# Nanobody recognition of a lumazine synthase

The target was 6,7-dimethyl-8-ribityllumazine synthase from Neocallimastix californiae.

Target sequence: MYRNSQSQPRNNNNNNNKLDNFDRYENNYRILIVQSAWNYDSSDALAKDVYLTLKNQYHIKESNICIYQITQAIDLPYTAQHLINAAKNKGQPFDVVICIGVIVSRYEQMVNTVNQYLMKITLETGTPIINGILSGKTNGNMELFYDNGKRYDLINLGCYWAKVAMEMAGIHST

Starting nanobody, numbered sequentially: QVQLVESGGGLVQAEGSLRLSCLVSGDIFATHEAGWYRQAPGKQREFVARIDIIDVTDYADSVRGRFTISKDNSKKTLYLQMGSLQPEDTAVYYCRLGILVPYWGQGTQVTVSS

Backbone model:
């Protein structure tokens, strides 16, 4: 189990000494990132942030992080299920999957459909899937959020999804 | 600690064949997409072929049908079988591993003479 104390203030000097104890390879979860690349720059930035957070902050071995890219977010549930089952059949199951995608937000039913089937696949396969599906604006650039949130950047979402992924991988591996 | 070392380049006559190899040191070979790129003098590096983690392949139109990408996970080696070589295939060929944080080899020269 790998976990920093979240309730304590952190100090860089103290963390250096504690990091030697955290650098052991005890948390070798196998992690899959499935990324739809429809809005390429935004999706890549999110996936890269998740990947680097898992590698650098949580010390997951690079060989344990698999990345698979597809074109359309609607295909994320099928792809996740296929890869989950393939990994199980090879005796190297994933402990958690992170699905990342930006859906053009003119269709709330499409977002709901993807979310519903990701949840269904989680329950059917027993493999946690972290939902990184966002609605984005049509013109396709950048980190655009359009709902209430006139937020146009993706600050901290990748780090947050990595944190949730570590929590769920821990539950899965018990 | 991940290193990619290409080999198998050289001088070959037109219509000839070569097989490039890329030996990967490190454990990420089976979990990351791999590919071949090339760069001719004075040109930008261009995509040649890729193979993903479930062995689906893709090729640039200029090489489709003439080149074949493959890999052997047990040997941690990526291959490019090049057939029907033409002078325009002359370039330094690079292997790449990974999408988001890619690793590159040093390159191997392929020269096709008429």

All structures and outcomes here were predicted by computation, and none was tested experimentally.

## The loops facing target Ser63, Tyr68 and Gln69

The starting nanobody served as the template for D27N/I53R/Y103F. Its Asp27 had grazed target Ser63, Ile53 had packed on target Tyr68, and Tyr103 had hydrogen-bonded to target Glu62. The mutant ranked far worse, with no reliable binding geometry. Placing a charge at a hydrophobic contact and removing the tyrosine hydroxyl were both plausible costs.

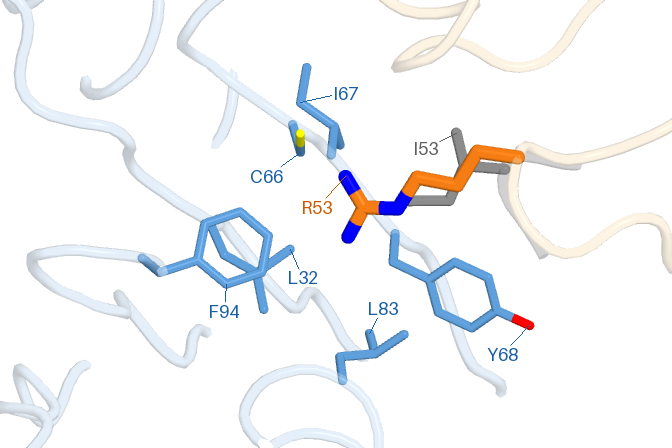
I53R overlaid on the template's pose near target Cys66, Tyr68 and Leu83, with the old side chain gray, the new one orange and target residues blue. Dashes in these pictures mark polar contacts in a single prediction; the text goes by what most predictions agree on, which may be fewer bonds.

I99S/L100D altered CDR3, where Ile99 had rested against target Gln69 and Leu100 against target Ala47 and Ile67. The modelled interaction became much weaker, and no dependable pose emerged. Small polar and charged side chains probably could not replace the hydrophobic packing.

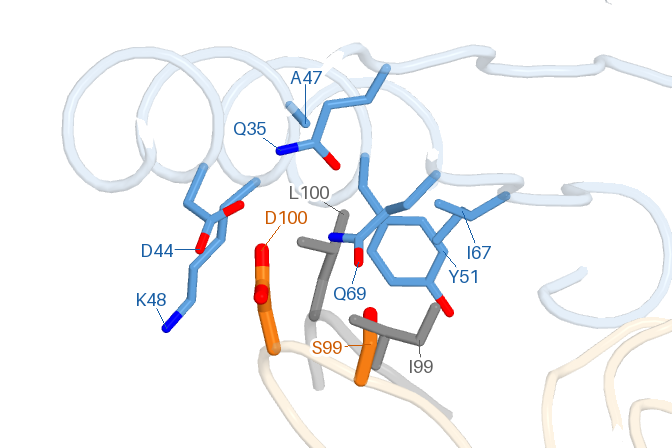
I99S/L100D overlaid on the template's pose near target Ala47, Ile67 and Gln69.

In T31H/I53E/I99V, the replaced Thr31 had hydrogen-bonded to the backbone of target Ser63 and touched Cys66, while the isoleucines had contacted target Tyr68 and Gln69. The combination was expected to hurt badly, and its placement was uncertain. Histidine may have crowded the threonine's site, or glutamate may have been costly to bury.

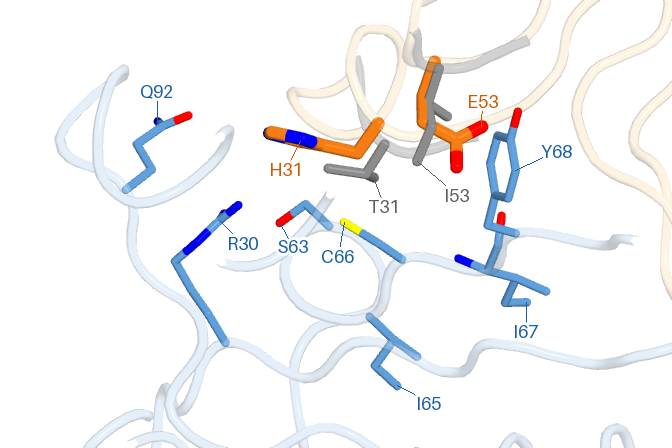
T31H/I53E overlaid on the template's pose near target Ser63, Cys66 and Tyr68.

## CDR3 and CDR1 around target Tyr51

V101K/Y103K replaced a valine lying against target Tyr51 and Leu52 and the tyrosine bonded to target Glu62. It was predicted to destabilize the complex severely, leaving no trustworthy pose. Lysine at 101 would have brought charge to a hydrophobic patch near target Lys48, a likely penalty.

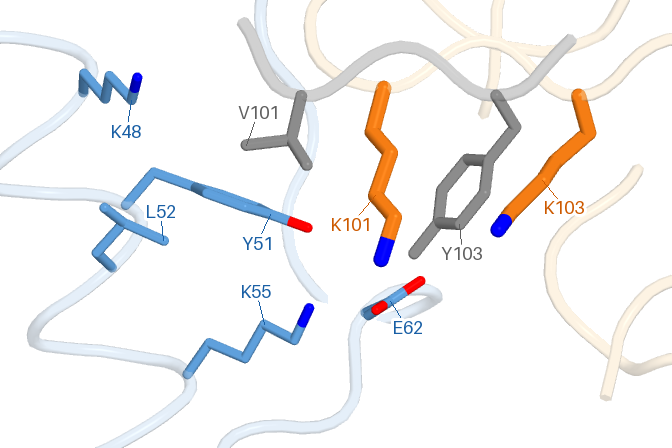
V101K/Y103K near target Lys48, Tyr51, Leu52 and Glu62.

D27P/I99L changed the residues that had brushed target Ser63 and packed on target Gln69. This mutant ranked far below the template and could not be positioned with confidence. Proline may have distorted CDR1, or leucine's branching may have fitted poorly; the contacts did not settle the cause.

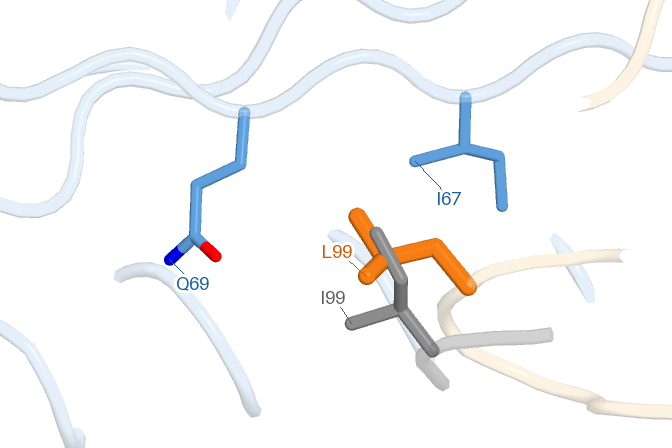
I99L near target Ile67 and Gln69.

Before H32R/V101L, His32 had only skimmed target Tyr51, Glu62 and Ile65, and Val101 had contacted target Tyr51 and Leu52. The modelled interaction grew stronger, and this mutant became the template. Arg32 hydrogen-bonded to target Tyr51 and the Ile65 backbone and packed on Ile67, while Leu101 lay against target Lys48 and Tyr51. Longer reach probably helped, although the two contributions could not be separated.

Nearby, the nanobody's Thr31 traded its bond to target Ser63 for a backbone-to-backbone bond with target Ile67. Ile54 lost its packing on target Tyr68, and Tyr103 its bond to target Glu62.

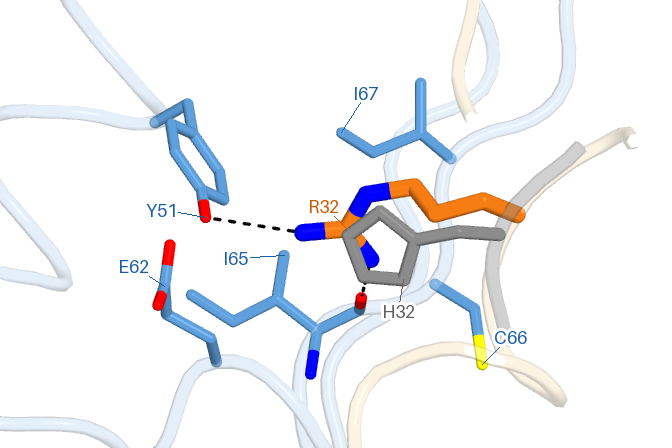
H32R near target Tyr51, Ile65 and Ile67.

R32N/I99L/Y103F exchanged that arginine, the isoleucine on target Gln69 and a tyrosine now barely reaching target Glu62. The mutations were expected to hurt greatly, and no convincing pose was found. Asparagine was probably too short to span target Tyr51 and Ile65 as arginine had.

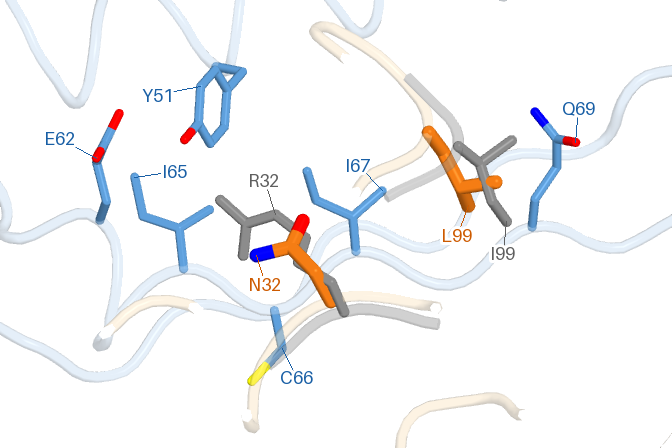
R32N/I99L near target Tyr51, Ile65, Ile67 and Gln69.

## The patch at target Ala47 and Lys48

D27S/I99T/L100D removed Asp27, by then hydrogen-bonded to target Ser63, along with Ile99 on target Gln69 and Leu100 on target Ala47, Lys48 and Ile67. The ranking fell sharply, and the pose was unresolved. Any attraction between Asp100 and target Lys48 apparently failed to offset the losses.

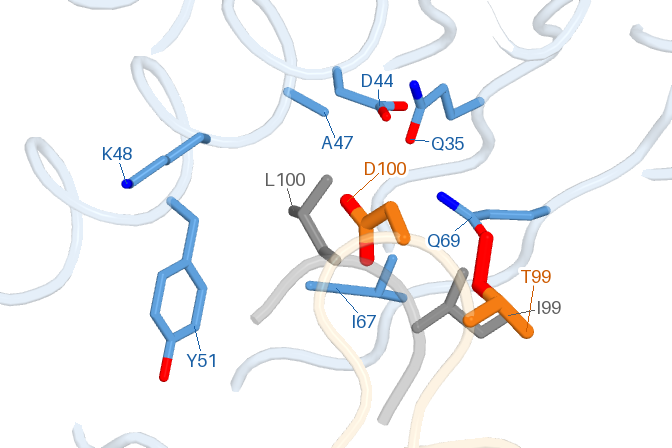
I99T/L100D near target Ala47, Lys48, Ile67 and Gln69.

D27N/L100S changed the same aspartate and leucine but retained Ile99. The complex was predicted to be far less stable, again without a credible pose. Uncharged serine also seemed a poor substitute for leucine's hydrophobic bulk, though Asn27 may have contributed.

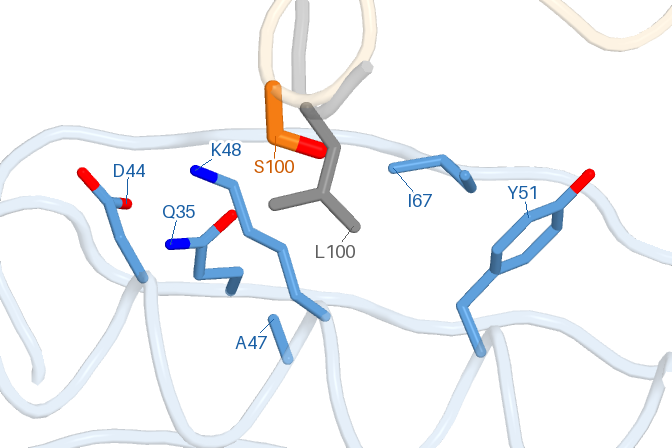
L100S overlaid on the template's pose near target Ala47, Lys48 and Ile67.

## CDR2 beside target Tyr68, His82 and Leu83

A30D/I54L/I99V involved an alanine with no persistent target contact, Ile54 on target Leu83 and Ile99 on target Gln69. The mutant ranked better and was carried forward as the template. Leu54 reached target Tyr68 and His82 as well as Leu83, Val99 kept the Gln69 contact, and Asp30 made no lasting contact. Tyr103 regained its bond to target Glu62. Leucine's broader packing was a plausible explanation, but no mutant isolated it.

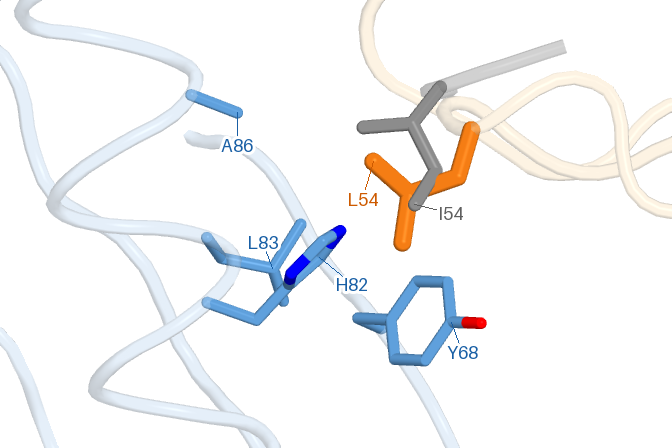
I54L near target Tyr68, His82 and Leu83.

R32S/L54I/V99H replaced the arginine bonded to target Tyr51 and Ile65, the newly placed leucine and the valine on target Gln69. The modelled interaction weakened greatly. Ser32 made no steady contact, Ile54 retained only target Leu83, and Thr31 exchanged its Ile67 backbone bond for the earlier one to Ser63. A new hydrogen bond from His99 to target Gln69 apparently could not compensate.

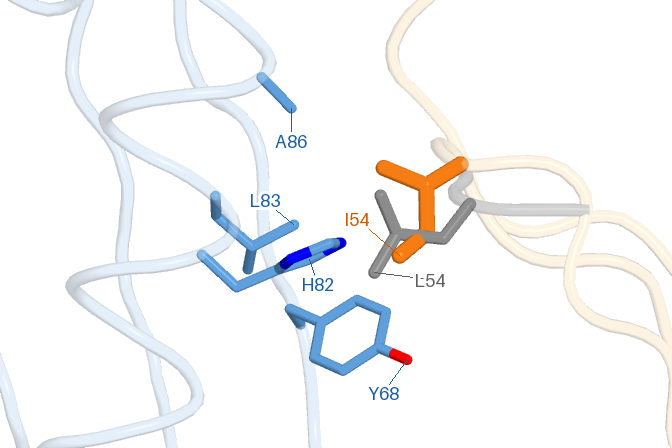
L54I near target Tyr68, His82 and Leu83.

## From target Glu62 along the strand to Gln69

For I28Y/L101M/Y103R, the template had Ile28 on target Glu62 and Ser63, Leu101 on target Lys48, Tyr51 and Leu52, and Tyr103 bonded to target Glu62. The changes were predicted to destabilize the complex markedly. Tyr28 kept the same partners, but Met101 lost Leu52, and Arg103 found no stable partner despite Glu62's opposite charge. Leu54 also slipped off target Tyr68. These losses probably added up.

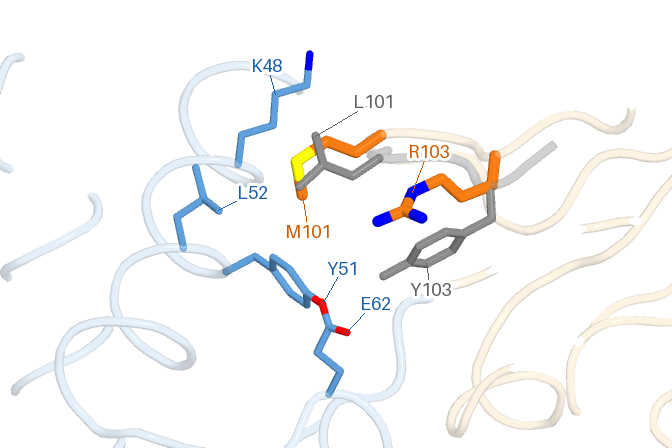
L101M/Y103R near target Lys48, Tyr51, Leu52 and Glu62.

T31N/I53L/L54V altered Thr31, which lay along target Ser63, Cys66 and Ile67, and both hydrophobic CDR2 residues on target Tyr68. It ranked much worse. Asn31 kept the Ile67 backbone bond and added one to the Ser63 backbone, and Leu53 still met Tyr68. However, Val54 only grazed target Tyr68, His82 and Leu83, and Ile28 lost target Ser63, suggesting that packing outweighed the added bond.

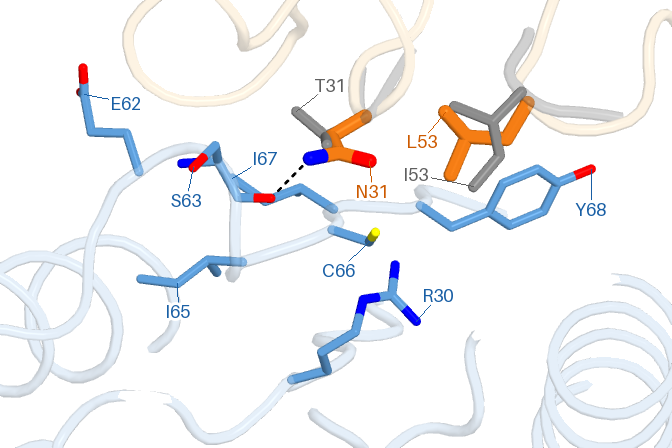
T31N/I53L near target Ser63, Cys66, Ile67 and Tyr68.

T31Y/D52I/L101F replaced the same threonine, the aspartate hydrogen-bonded to target Tyr68 and the leucine against target Lys48, Tyr51 and Leu52. A far weaker interaction was predicted, with no well-defined pose. The aromatic rings may have been too bulky, and isoleucine's side chain could not hydrogen-bond.

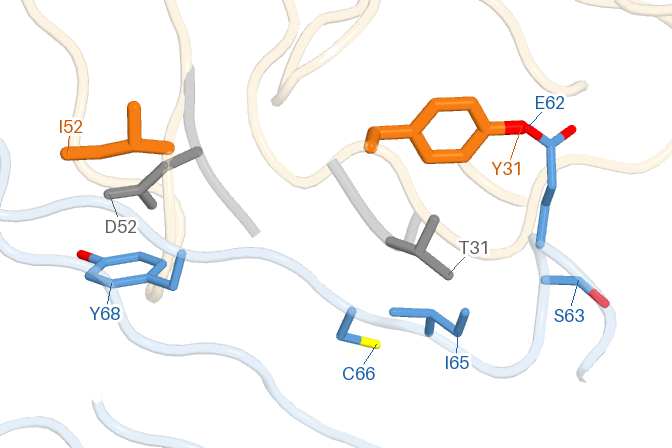
T31Y/D52I overlaid on the template's pose near target Ser63, Cys66 and Tyr68.

R32I/V99N substituted the arginine spanning target Tyr51, Ile65 and Ile67 and the valine on target Gln69. The pair was expected to hurt substantially. Ile32 kept only the Ile67 packing, while Asn99 hydrogen-bonded to Gln69 instead of packing on it. Losing arginine's hydrogen bonds was a likely cause.

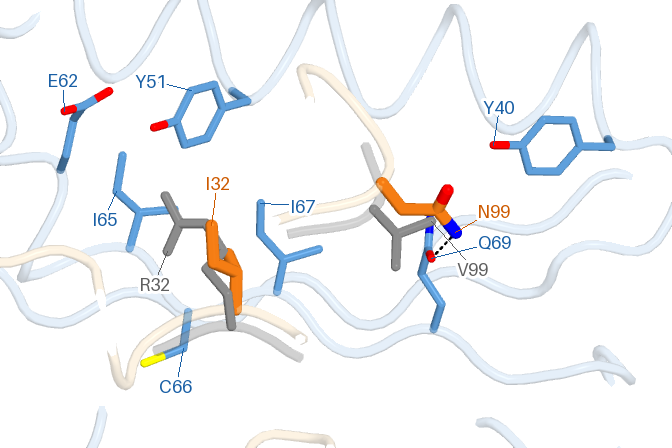
R32I/V99N near target Tyr51, Ile65, Ile67 and Gln69.

D52V/L54I/Y103N changed the residues bonded to target Tyr68 and Glu62, together with the leucine on target Tyr68, His82 and Leu83. The mutant ranked far lower than the template. Val52 touched Tyr68 without a hydrogen bond, Ile54 scarcely reached Tyr68 and Leu83, and Asn103 held no steady contact. Polar anchoring and packing both appeared to suffer.

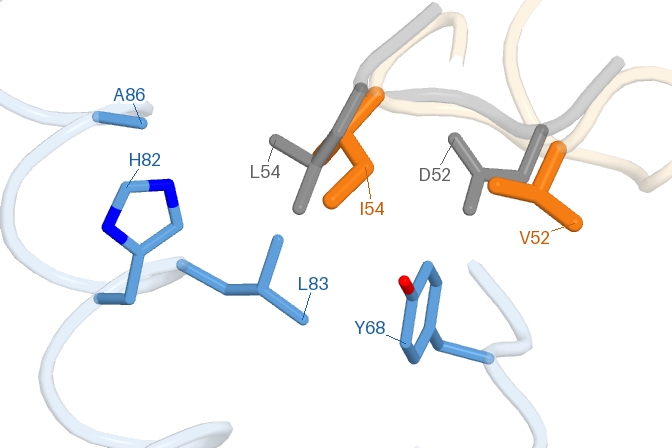
D52V/L54I near target Tyr68, His82 and Leu83.

## The assembled interface

The best design carried A30D/H32R/I54L/I99V/V101L. It ranked far better than the starting nanobody, and its interface was predicted with moderate confidence.

Its sequence: QVQLVESGGGLVQAEGSLRLSCLVSGDIFDTREAGWYRQAPGKQREFVARIDILDVTDYADSVRGRFTISKDNSKKTLYLQMGSLQPEDTAVYYCRLGVLLPYWGQGTQVTVSS

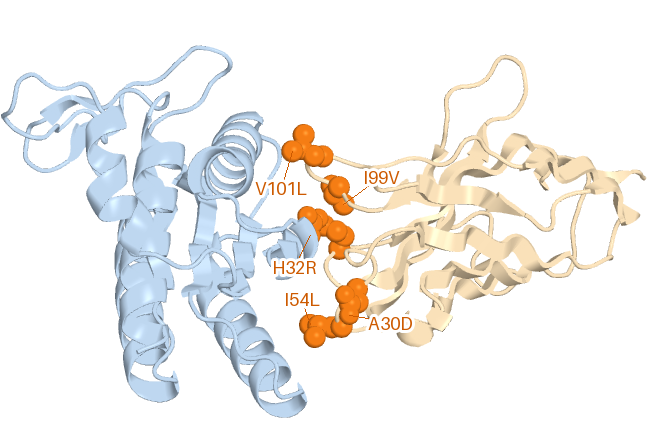
The whole complex, with the target pale blue, the nanobody pale orange and side chains differing from the start as orange spheres.

Along the target's Ile65–Gln69 strand, the predictions favored a long hydrogen-bond donor, arginine, at nanobody position 32, reaching target Tyr51 and the Ile65 backbone. Beside it, compact Thr31 paired with the target Ile67 backbone. Target Tyr68 was best served by a hydrogen bond from Asp52 and packing from Ile53 and Leu54, the latter extending to target His82 and Leu83.

In CDR3, the predictions favored valine or isoleucine at 99 against target Gln69, and leucines at 100 and 101 against the helical surface from target Asp44 to Leu52. Nanobody Asp27, Ile28 and Tyr103 covered the edge at target Glu62 and Ser63.

They argued against charged or small polar residues at the hydrophobic positions, shorter replacements for Arg32, bulky rings at 31, and giving up packing for an extra hydrogen bond. Because every mutant combined mutations, these preferences remained inferences about individual positions.